Student: The target is a VOC domain-containing protein: MSFSENRRIALVTLVVDNYDRAKAFYCDVLGFECLSDKPLDDGKRWVVVKPQGAEGGALLLAEADGEQQRLAIGNQTGGRVGFFLHTDDFARDYETMIARGVHFLEEPRHEVYGSVAVFADPYGNRWDLLQPRG

The starting binder is: DELERRLRRALEESTDADLEIIERYLDRARGMDLSEQVRALARTYRSIDDEESKRRFARFQSAHVMLVILGGREGREAIRRIFERVAGRKLRRR

Structure prediction before any mutation:
Amino acid sequence: MSFSENRRIALVTLVVDNYDRAKAFYCDVLGFECLSDKPLDDGKRWVVVKPQGAEGGALLLAEADGEQQRLAIGNQTGGRVGFFLHTDDFARDYETMIARGVHFLEEPRHEVYGSVAVFADPYGNRWDLLQPRG
Amino acid sequence: DELERRLRRALEESTDADLEIIERYLDRARGMDLSEQVRALARTYRSIDDEESKRRFARFQSAHVMLVILGGREGREAIRRIFERVAGRKLRRR
């Protein structure tokens, strides 16, 4: 018994304080494209953002609903790096992100597994910008 | 609050030449939306030749961008108020 070989993780939810503020960071600052932004019931929206032209999954931006979800903003992983942005040109993307005002928490590191630097979104969610070893 | 402290620290670490660059940007940025501001900041960053000045500017711009995103109009007002207080310079109001 086996599974299909065409499965993928399509979306990961990012809990945010406001759809438009989160879009502003991910699209206007980080350069992701907004694949969808459609109304749902009860004032909720279906907001999906993804790096331009990239394979892989996308982020679902979800406004926190209730106190439990609000407490999760910026804390979905307890402070660990929870998100990984793959690049094929670390130096160019690092410089571009700096030039666009992205907050990096460290200087670039060049490890055996690749070039990496941790950055934060406005909520404190930690991301790796990572170019895997060639 | 923490972002405002970060902005203040970045400005306190800035040289007079850095503050002049920031002042010119802030005067141009009146009326810009976030997307326009991000592009203007990027152009400013790239125009700086000295690597240490670039690093100091990057600390200002990251705090600035976060304050605009999280604070909206109030964040924009805070940036200008903090600049005037720390740099001892007056920005254009209109």

Tutor: All structures and binding effects here are computed predictions, not experimental measurements.

Student: Binder Leu34 rests against target Ala24. Would the leucine 34 to phenylalanine mutant bind less well than the starting design?

Tutor: No, it is predicted to bind about as well. The ring also reaches target Asp28 and Val29, without evident benefit, so the starting design remains the incumbent.

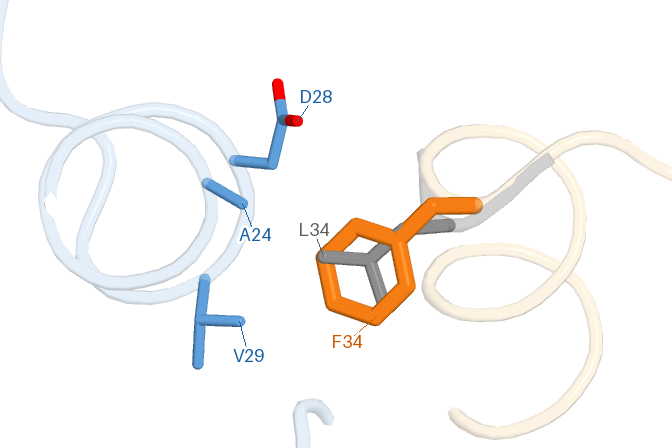
Leucine 34 to phenylalanine beside target Ala24, Asp28 and Val29, with the old side chain gray, the new one orange and target residues blue. In every panel, a dashed line is a polar contact in that particular model; the discussion ignores those that don't recur across predictions.

Student: Binder Ala42 meets target Ala99, with a hydrogen bond between their backbones, and binder Leu70 touches target Pro122. How does alanine 42 to glutamate, with leucine 70 to valine, alter recognition?

Tutor: Predicted recognition worsens greatly, and no reliable bound arrangement emerges. Glutamate may crowd a close approach, or valine may be too short.

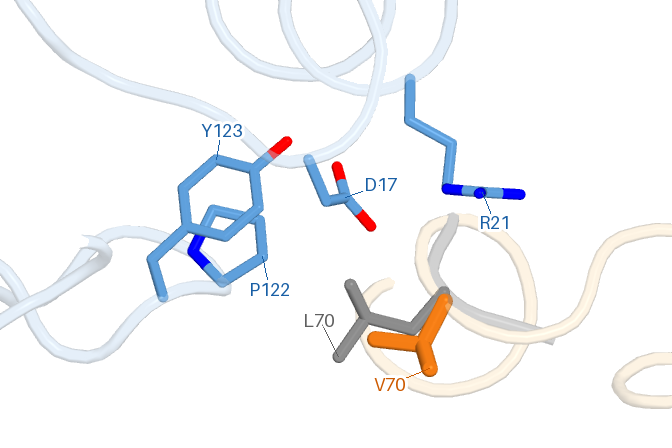
Leucine 70 to valine, overlaid on the earlier design's pose, near target Arg21 and Pro122.

Student: Tell me plainly whether leucine 34 to proline, with leucine 70 to tyrosine, helps or harms. These are the binder leucines touching target Ala24 and Pro122.

Tutor: It harms predicted binding severely, leaving the binder's placement uncertain. Proline can distort a helix and tyrosine is bulky, so either could be responsible.

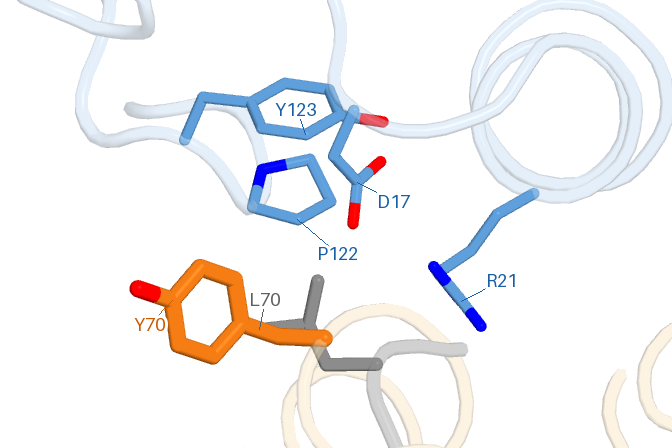
Leucine 70 to tyrosine near target Arg21, Pro122 and Tyr123.

Student: Binder Ser62 lies against target His103. Does serine 62 to threonine disrupt association?

Tutor: Yes, modelled association is badly disrupted, with no convincing way to dock. The added methyl group may not fit, suggesting a tight space.

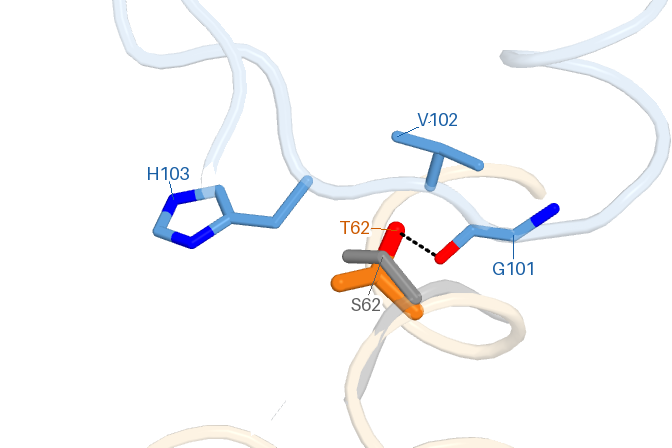
Serine 62 to threonine beside target Gly101, Val102 and His103.

Student: Binder Gln61 touches target Gly101 and hydrogen-bonds to the backbone of target Ala99. Does glutamine 61 to alanine, with leucine 70 to isoleucine beside target Pro122, strengthen the hold?

Tutor: Yes, predicted binding strengthens, making this the incumbent. Binder Ala61 only grazes target Gly101, and binder Ile70 only brushes target Arg21 and Pro122, but binder Ser62 now reaches target Gly101. The helix may settle more comfortably, though neither substitution can be credited alone.

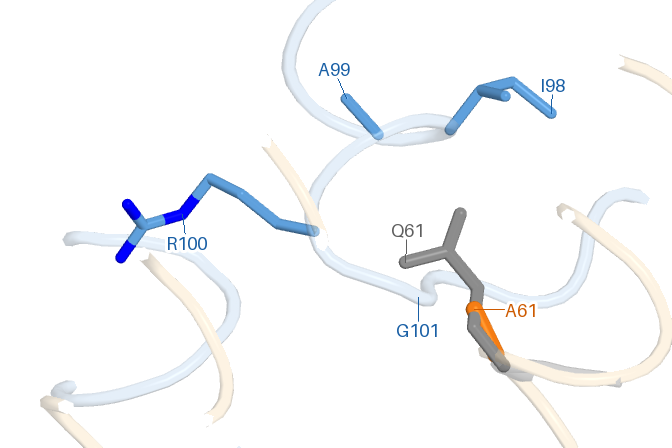
Glutamine 61 to alanine near target Ala99, Arg100 and Gly101.

Student: Binder Arg6 now skims target His103, while binder Leu34 touches target Ala24 and Asp28. How's binding affected by arginine 6 to lysine with leucine 34 to methionine?

Tutor: It isn't, really, in the prediction. Lysine keeps the light touch, methionine retains target Asp28, and binder Ser62 leaves target Gly101. Both substitutions preserve the side chain's general character, which may explain the tolerance. The incumbent stays.

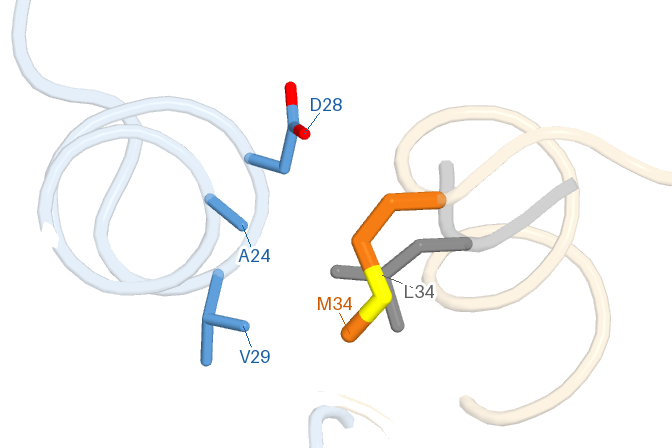
Leucine 34 to methionine near target Ala24, Asp28 and Val29.

Student: At that same contact with target Ala24 and Asp28, would leucine 34 to glutamine bind less well than the incumbent?

Tutor: Yes, far less well, as modelled. Glutamine hardly reaches either. Binder Val65 replaces Ser62 against target Gly101, and hydrogen bonds disappear from binder Tyr45 to target Glu95 and from binder Ile69 to target Arg21. Since methionine and phenylalanine are tolerated, this position probably needs a hydrophobic side chain.

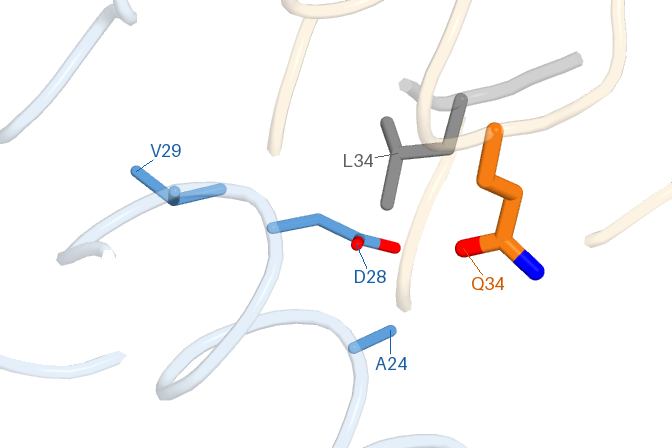
Leucine 34 to glutamine near target Ala24, Asp28 and Val29.

Student: Binder Lys54 currently has no stable partner, and binder Ser62 touches target Gly101 and His103. How does lysine 54 to arginine, with serine 62 to glutamate, alter recognition?

Tutor: Predicted recognition worsens. Arginine stays unpartnered. Glutamate hydrogen-bonds to target His103 but loses Gly101, and binder Met66 leaves target Phe25. As with threonine, position 62 may lack room, though the arginine could contribute.

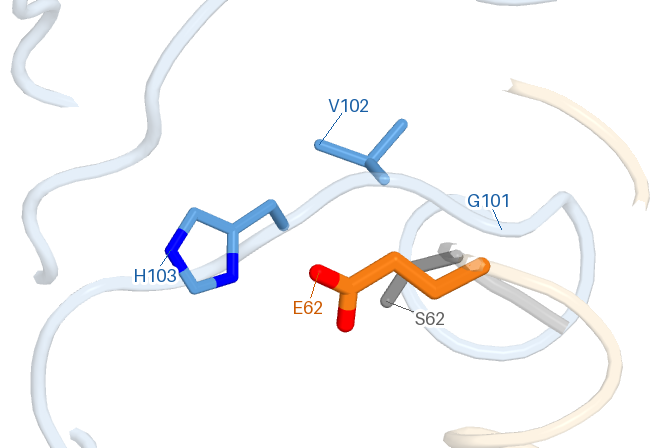
Serine 62 to glutamate beside target Gly101, Val102 and His103.

Student: Tell me plainly whether alanine 42 to proline, with lysine 54 to arginine, helps or harms. Binder Ala42 still has its backbone bond to target Ala99, and binder Lys54 is free.

Tutor: It harms predicted binding greatly. Proline still touches target Ala99, but the hydrogen bond is gone, and arginine again finds no partner. Proline lacks an amide hydrogen and may distort the helix, making it the likelier cause.

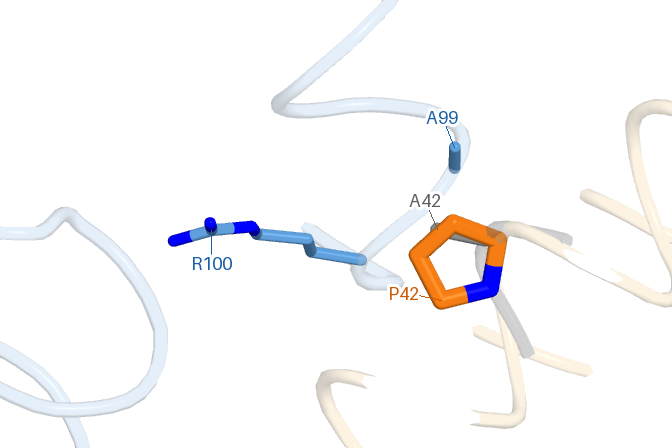
Alanine 42 to proline beside target Ala99 and Arg100.

Student: Binder Leu34 touches target Ala24 and Asp28, while binder Ala40 has no lasting target contact. Does leucine 34 to phenylalanine, with alanine 40 to leucine, disrupt association?

Tutor: No, predicted association is promoted, and this becomes the incumbent. The ring adds target Val29, while binder Leu40 stays off the target. Phenylalanine alone made little difference in the starting design, so the gain may depend on Leu40 or the substitutions already carried forward.

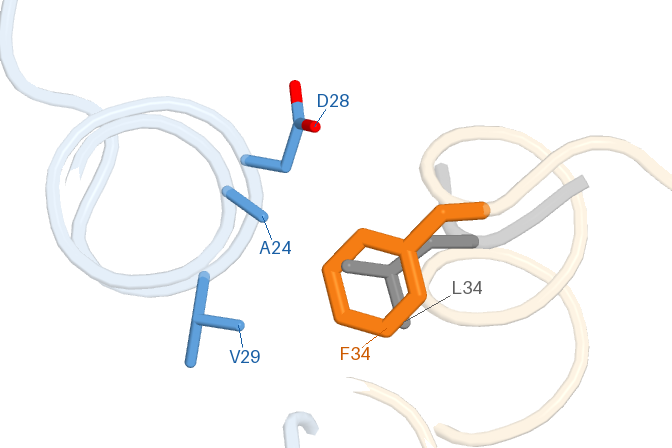
Leucine 34 to phenylalanine against target Ala24, Asp28 and Val29.

Student: Binder Ile70 now touches target Pro122 and makes a backbone hydrogen bond with target Arg21. Binder Arg85 is off the interface. Does isoleucine 70 to methionine, with arginine 85 to glutamate, strengthen the hold?

Tutor: Yes, computed binding strengthens, and both are kept. Methionine gives up the hydrogen bond but lies against target Arg21, Pro122 and Tyr123, while glutamate remains off the interface. A long, flexible chain plausibly suits this patch, although the charge reversal may also matter.

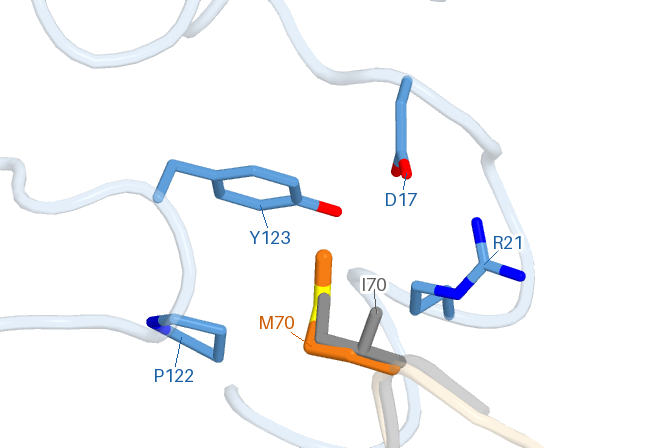
Isoleucine 70 to methionine near target Arg21, Pro122 and Tyr123.

Student: Binder Tyr25 makes no consistent target contact. How's binding affected by tyrosine 25 to phenylalanine?

Tutor: Hardly at all, by prediction. The new ring is equally uninvolved, so the hydroxyl seems dispensable. The incumbent stands.

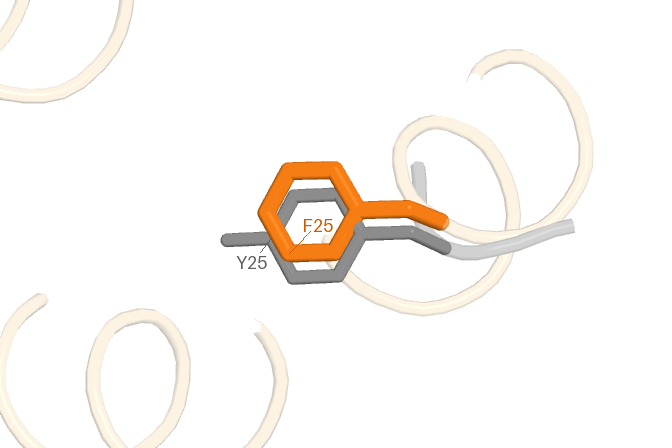
Tyrosine 25 to phenylalanine in the binder, with no target residue close enough to draw.

Student: Binder Arg39 also lacks a regular target partner. Would arginine 39 to glutamate bind less well than the incumbent?

Tutor: No, about as well in the prediction, so nothing is carried forward. Glutamate forms a salt bridge with target Arg100, but the cost of shedding water may cancel its benefit.

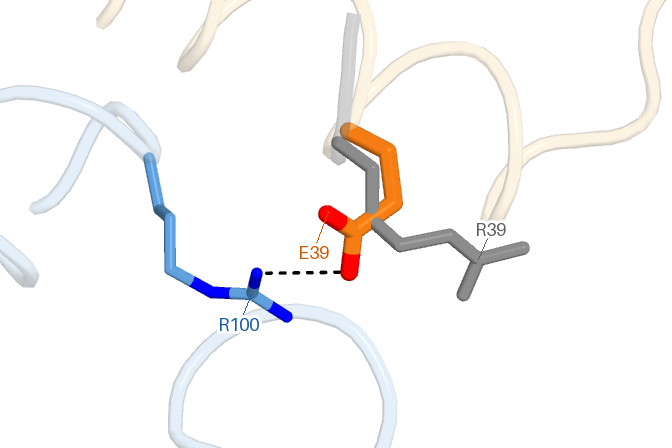
Arginine 39 to glutamate beside target Arg100.

Student: Binder Met66 sits against target Pro122. How does methionine 66 to tyrosine alter recognition?

Tutor: Predicted recognition improves, giving a new incumbent. Tyrosine nestles among target Phe25, Val102, His103, Asp121 and Pro122, and hydrogen-bonds to the backbones of target His103 and Ala120. Binder Val38 loses target Val29. The ring probably fills a hollow while its hydroxyl satisfies polar groups there.

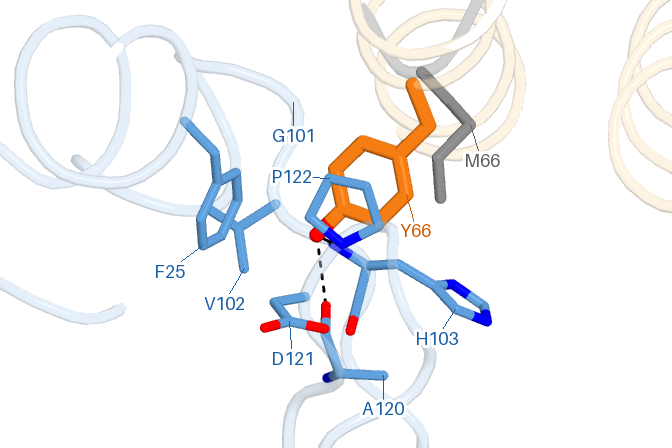
Methionine 66 to tyrosine among target Phe25, Val102, His103, Ala120, Asp121 and Pro122.

Student: Binder Phe34 covers target Ala24, Asp28 and Val29, and binder Leu41 grazes target Ala99, Arg100 and Gly101. Tell me plainly whether phenylalanine 34 to isoleucine, with leucine 41 to phenylalanine, helps or harms.

Tutor: It harms predicted binding. Isoleucine keeps only target Asp28, and binder Phe41 just brushes target Ala99. A salt bridge the incumbent has regained, from binder Lys54 to target Glu95, also disappears. Either side chain's shape may fit poorly.

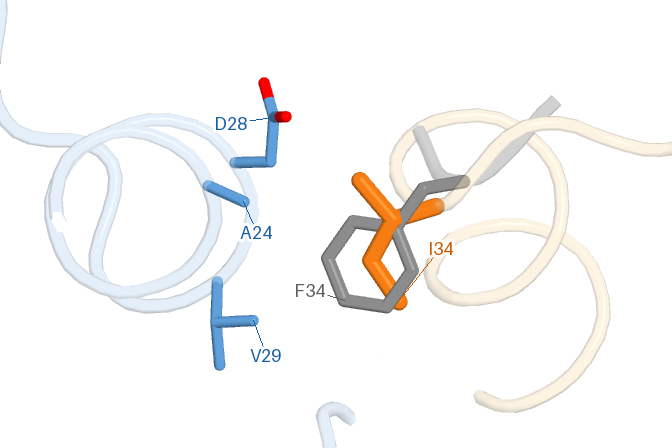
Phenylalanine 34 to isoleucine near target Ala24, Asp28 and Val29.

Student: Binder Ala42 still touches target Ala99, now without the hydrogen bond. Does alanine 42 to isoleucine disrupt association?

Tutor: Yes, modelled association weakens. Isoleucine adds contact with target Arg100, but binder Lys54 loses its salt bridge. Together with the glutamate and proline mutants, this suggests that little beyond alanine fits.

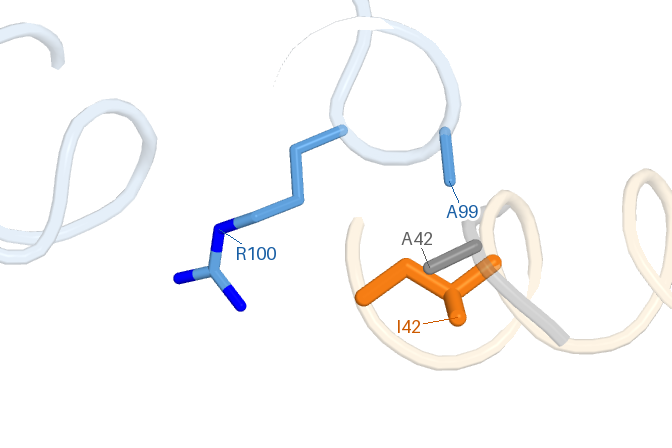
Alanine 42 to isoleucine beside target Ala99 and Arg100.

Student: Binder Tyr45 lies on target Glu95, Ile98 and Ala99. Binder Ile69 touches target Arg21, Phe25 and Pro122, with a backbone hydrogen bond to Arg21. Does tyrosine 45 to arginine, with isoleucine 69 to valine, strengthen the hold?

Tutor: No, predicted binding gets weaker. Arginine takes over the salt bridge to target Glu95 from binder Lys54. Valine keeps the backbone bond but packs less against target Arg21, and binder Arg6 and Ser62 lose interactions with target His103. Exchanging one charge pair for another may not repay the lost packing.

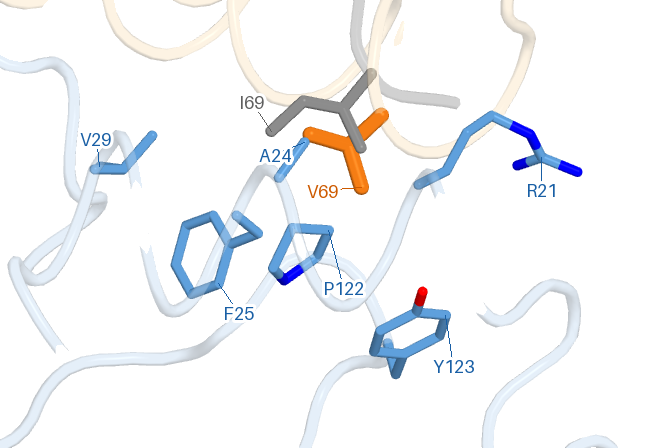
Isoleucine 69 to valine near target Arg21, Phe25 and Pro122.

Student: Binder Tyr66 is hydrogen-bonded in its hollow, and binder Ile69 touches target Arg21, Phe25 and Pro122. How's binding affected by tyrosine 66 to histidine with isoleucine 69 to valine?

Tutor: Negatively, in the prediction. Histidine touches only target His103 and Pro122, without the hydrogen bonds, while valine keeps isoleucine's partners. Histidine is probably too short, though valine may share the blame.

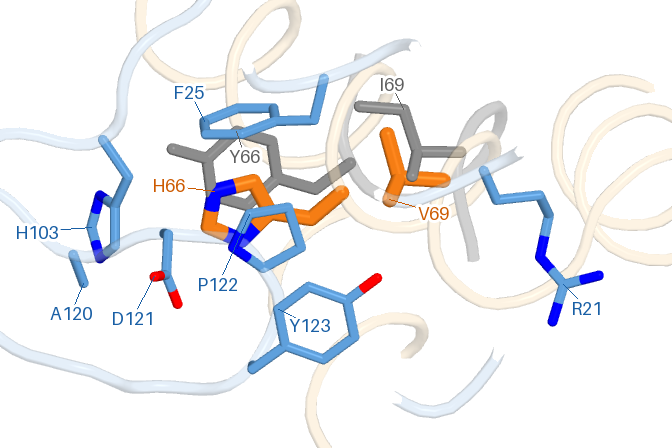
Tyrosine 66 to histidine and isoleucine 69 to valine near target Arg21, Phe25, His103, Ala120 and Pro122.

Student: Which design is best overall?

Tutor: The incumbent carrying Phe34, Leu40, Ala61, Tyr66, Met70 and Glu85. It is predicted to bind far better than the start, with a confidently modelled interface.

Its sequence is: DELERRLRRALEESTDADLEIIERYLDRARGMDFSEQVRLLARTYRSIDDEESKRRFARFASAHVYLVIMGGREGREAIRRIFEEVAGRKLRRR

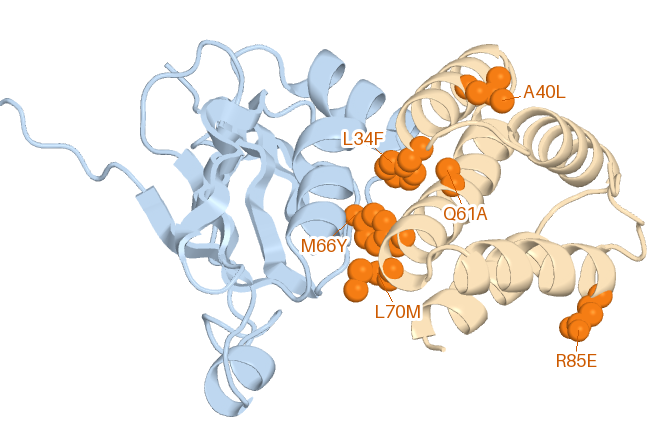
The final complex, with the target pale blue, the binder pale orange and side chains that differ from the start as orange spheres.

Student: What does this target want from a binder?

Tutor: The predictions favor tyrosine at binder position 66, packed by target Phe25 and Pro122 and bonded to the backbones of target His103 and Ala120. Around it, they favor hydrophobic binder side chains: Ile69 and Met70 by target Arg21 and Pro122, Phe34 over target Ala24 and Val29, and Tyr45 on target Ile98 and Ala99. Binder Ala42 and Ser62 seem to need to stay small.

Binder Arg6 on target His103, binder Val38 on target Arg100 and binder Lys54 on target Glu95 complete the interface, although the polar contacts come and go. The predictions argue against proline in the contacting helices, glutamine at position 34 and bulk at 42 or 62, and suggest that an extra salt bridge or hydrogen bond is worth little without a good fit.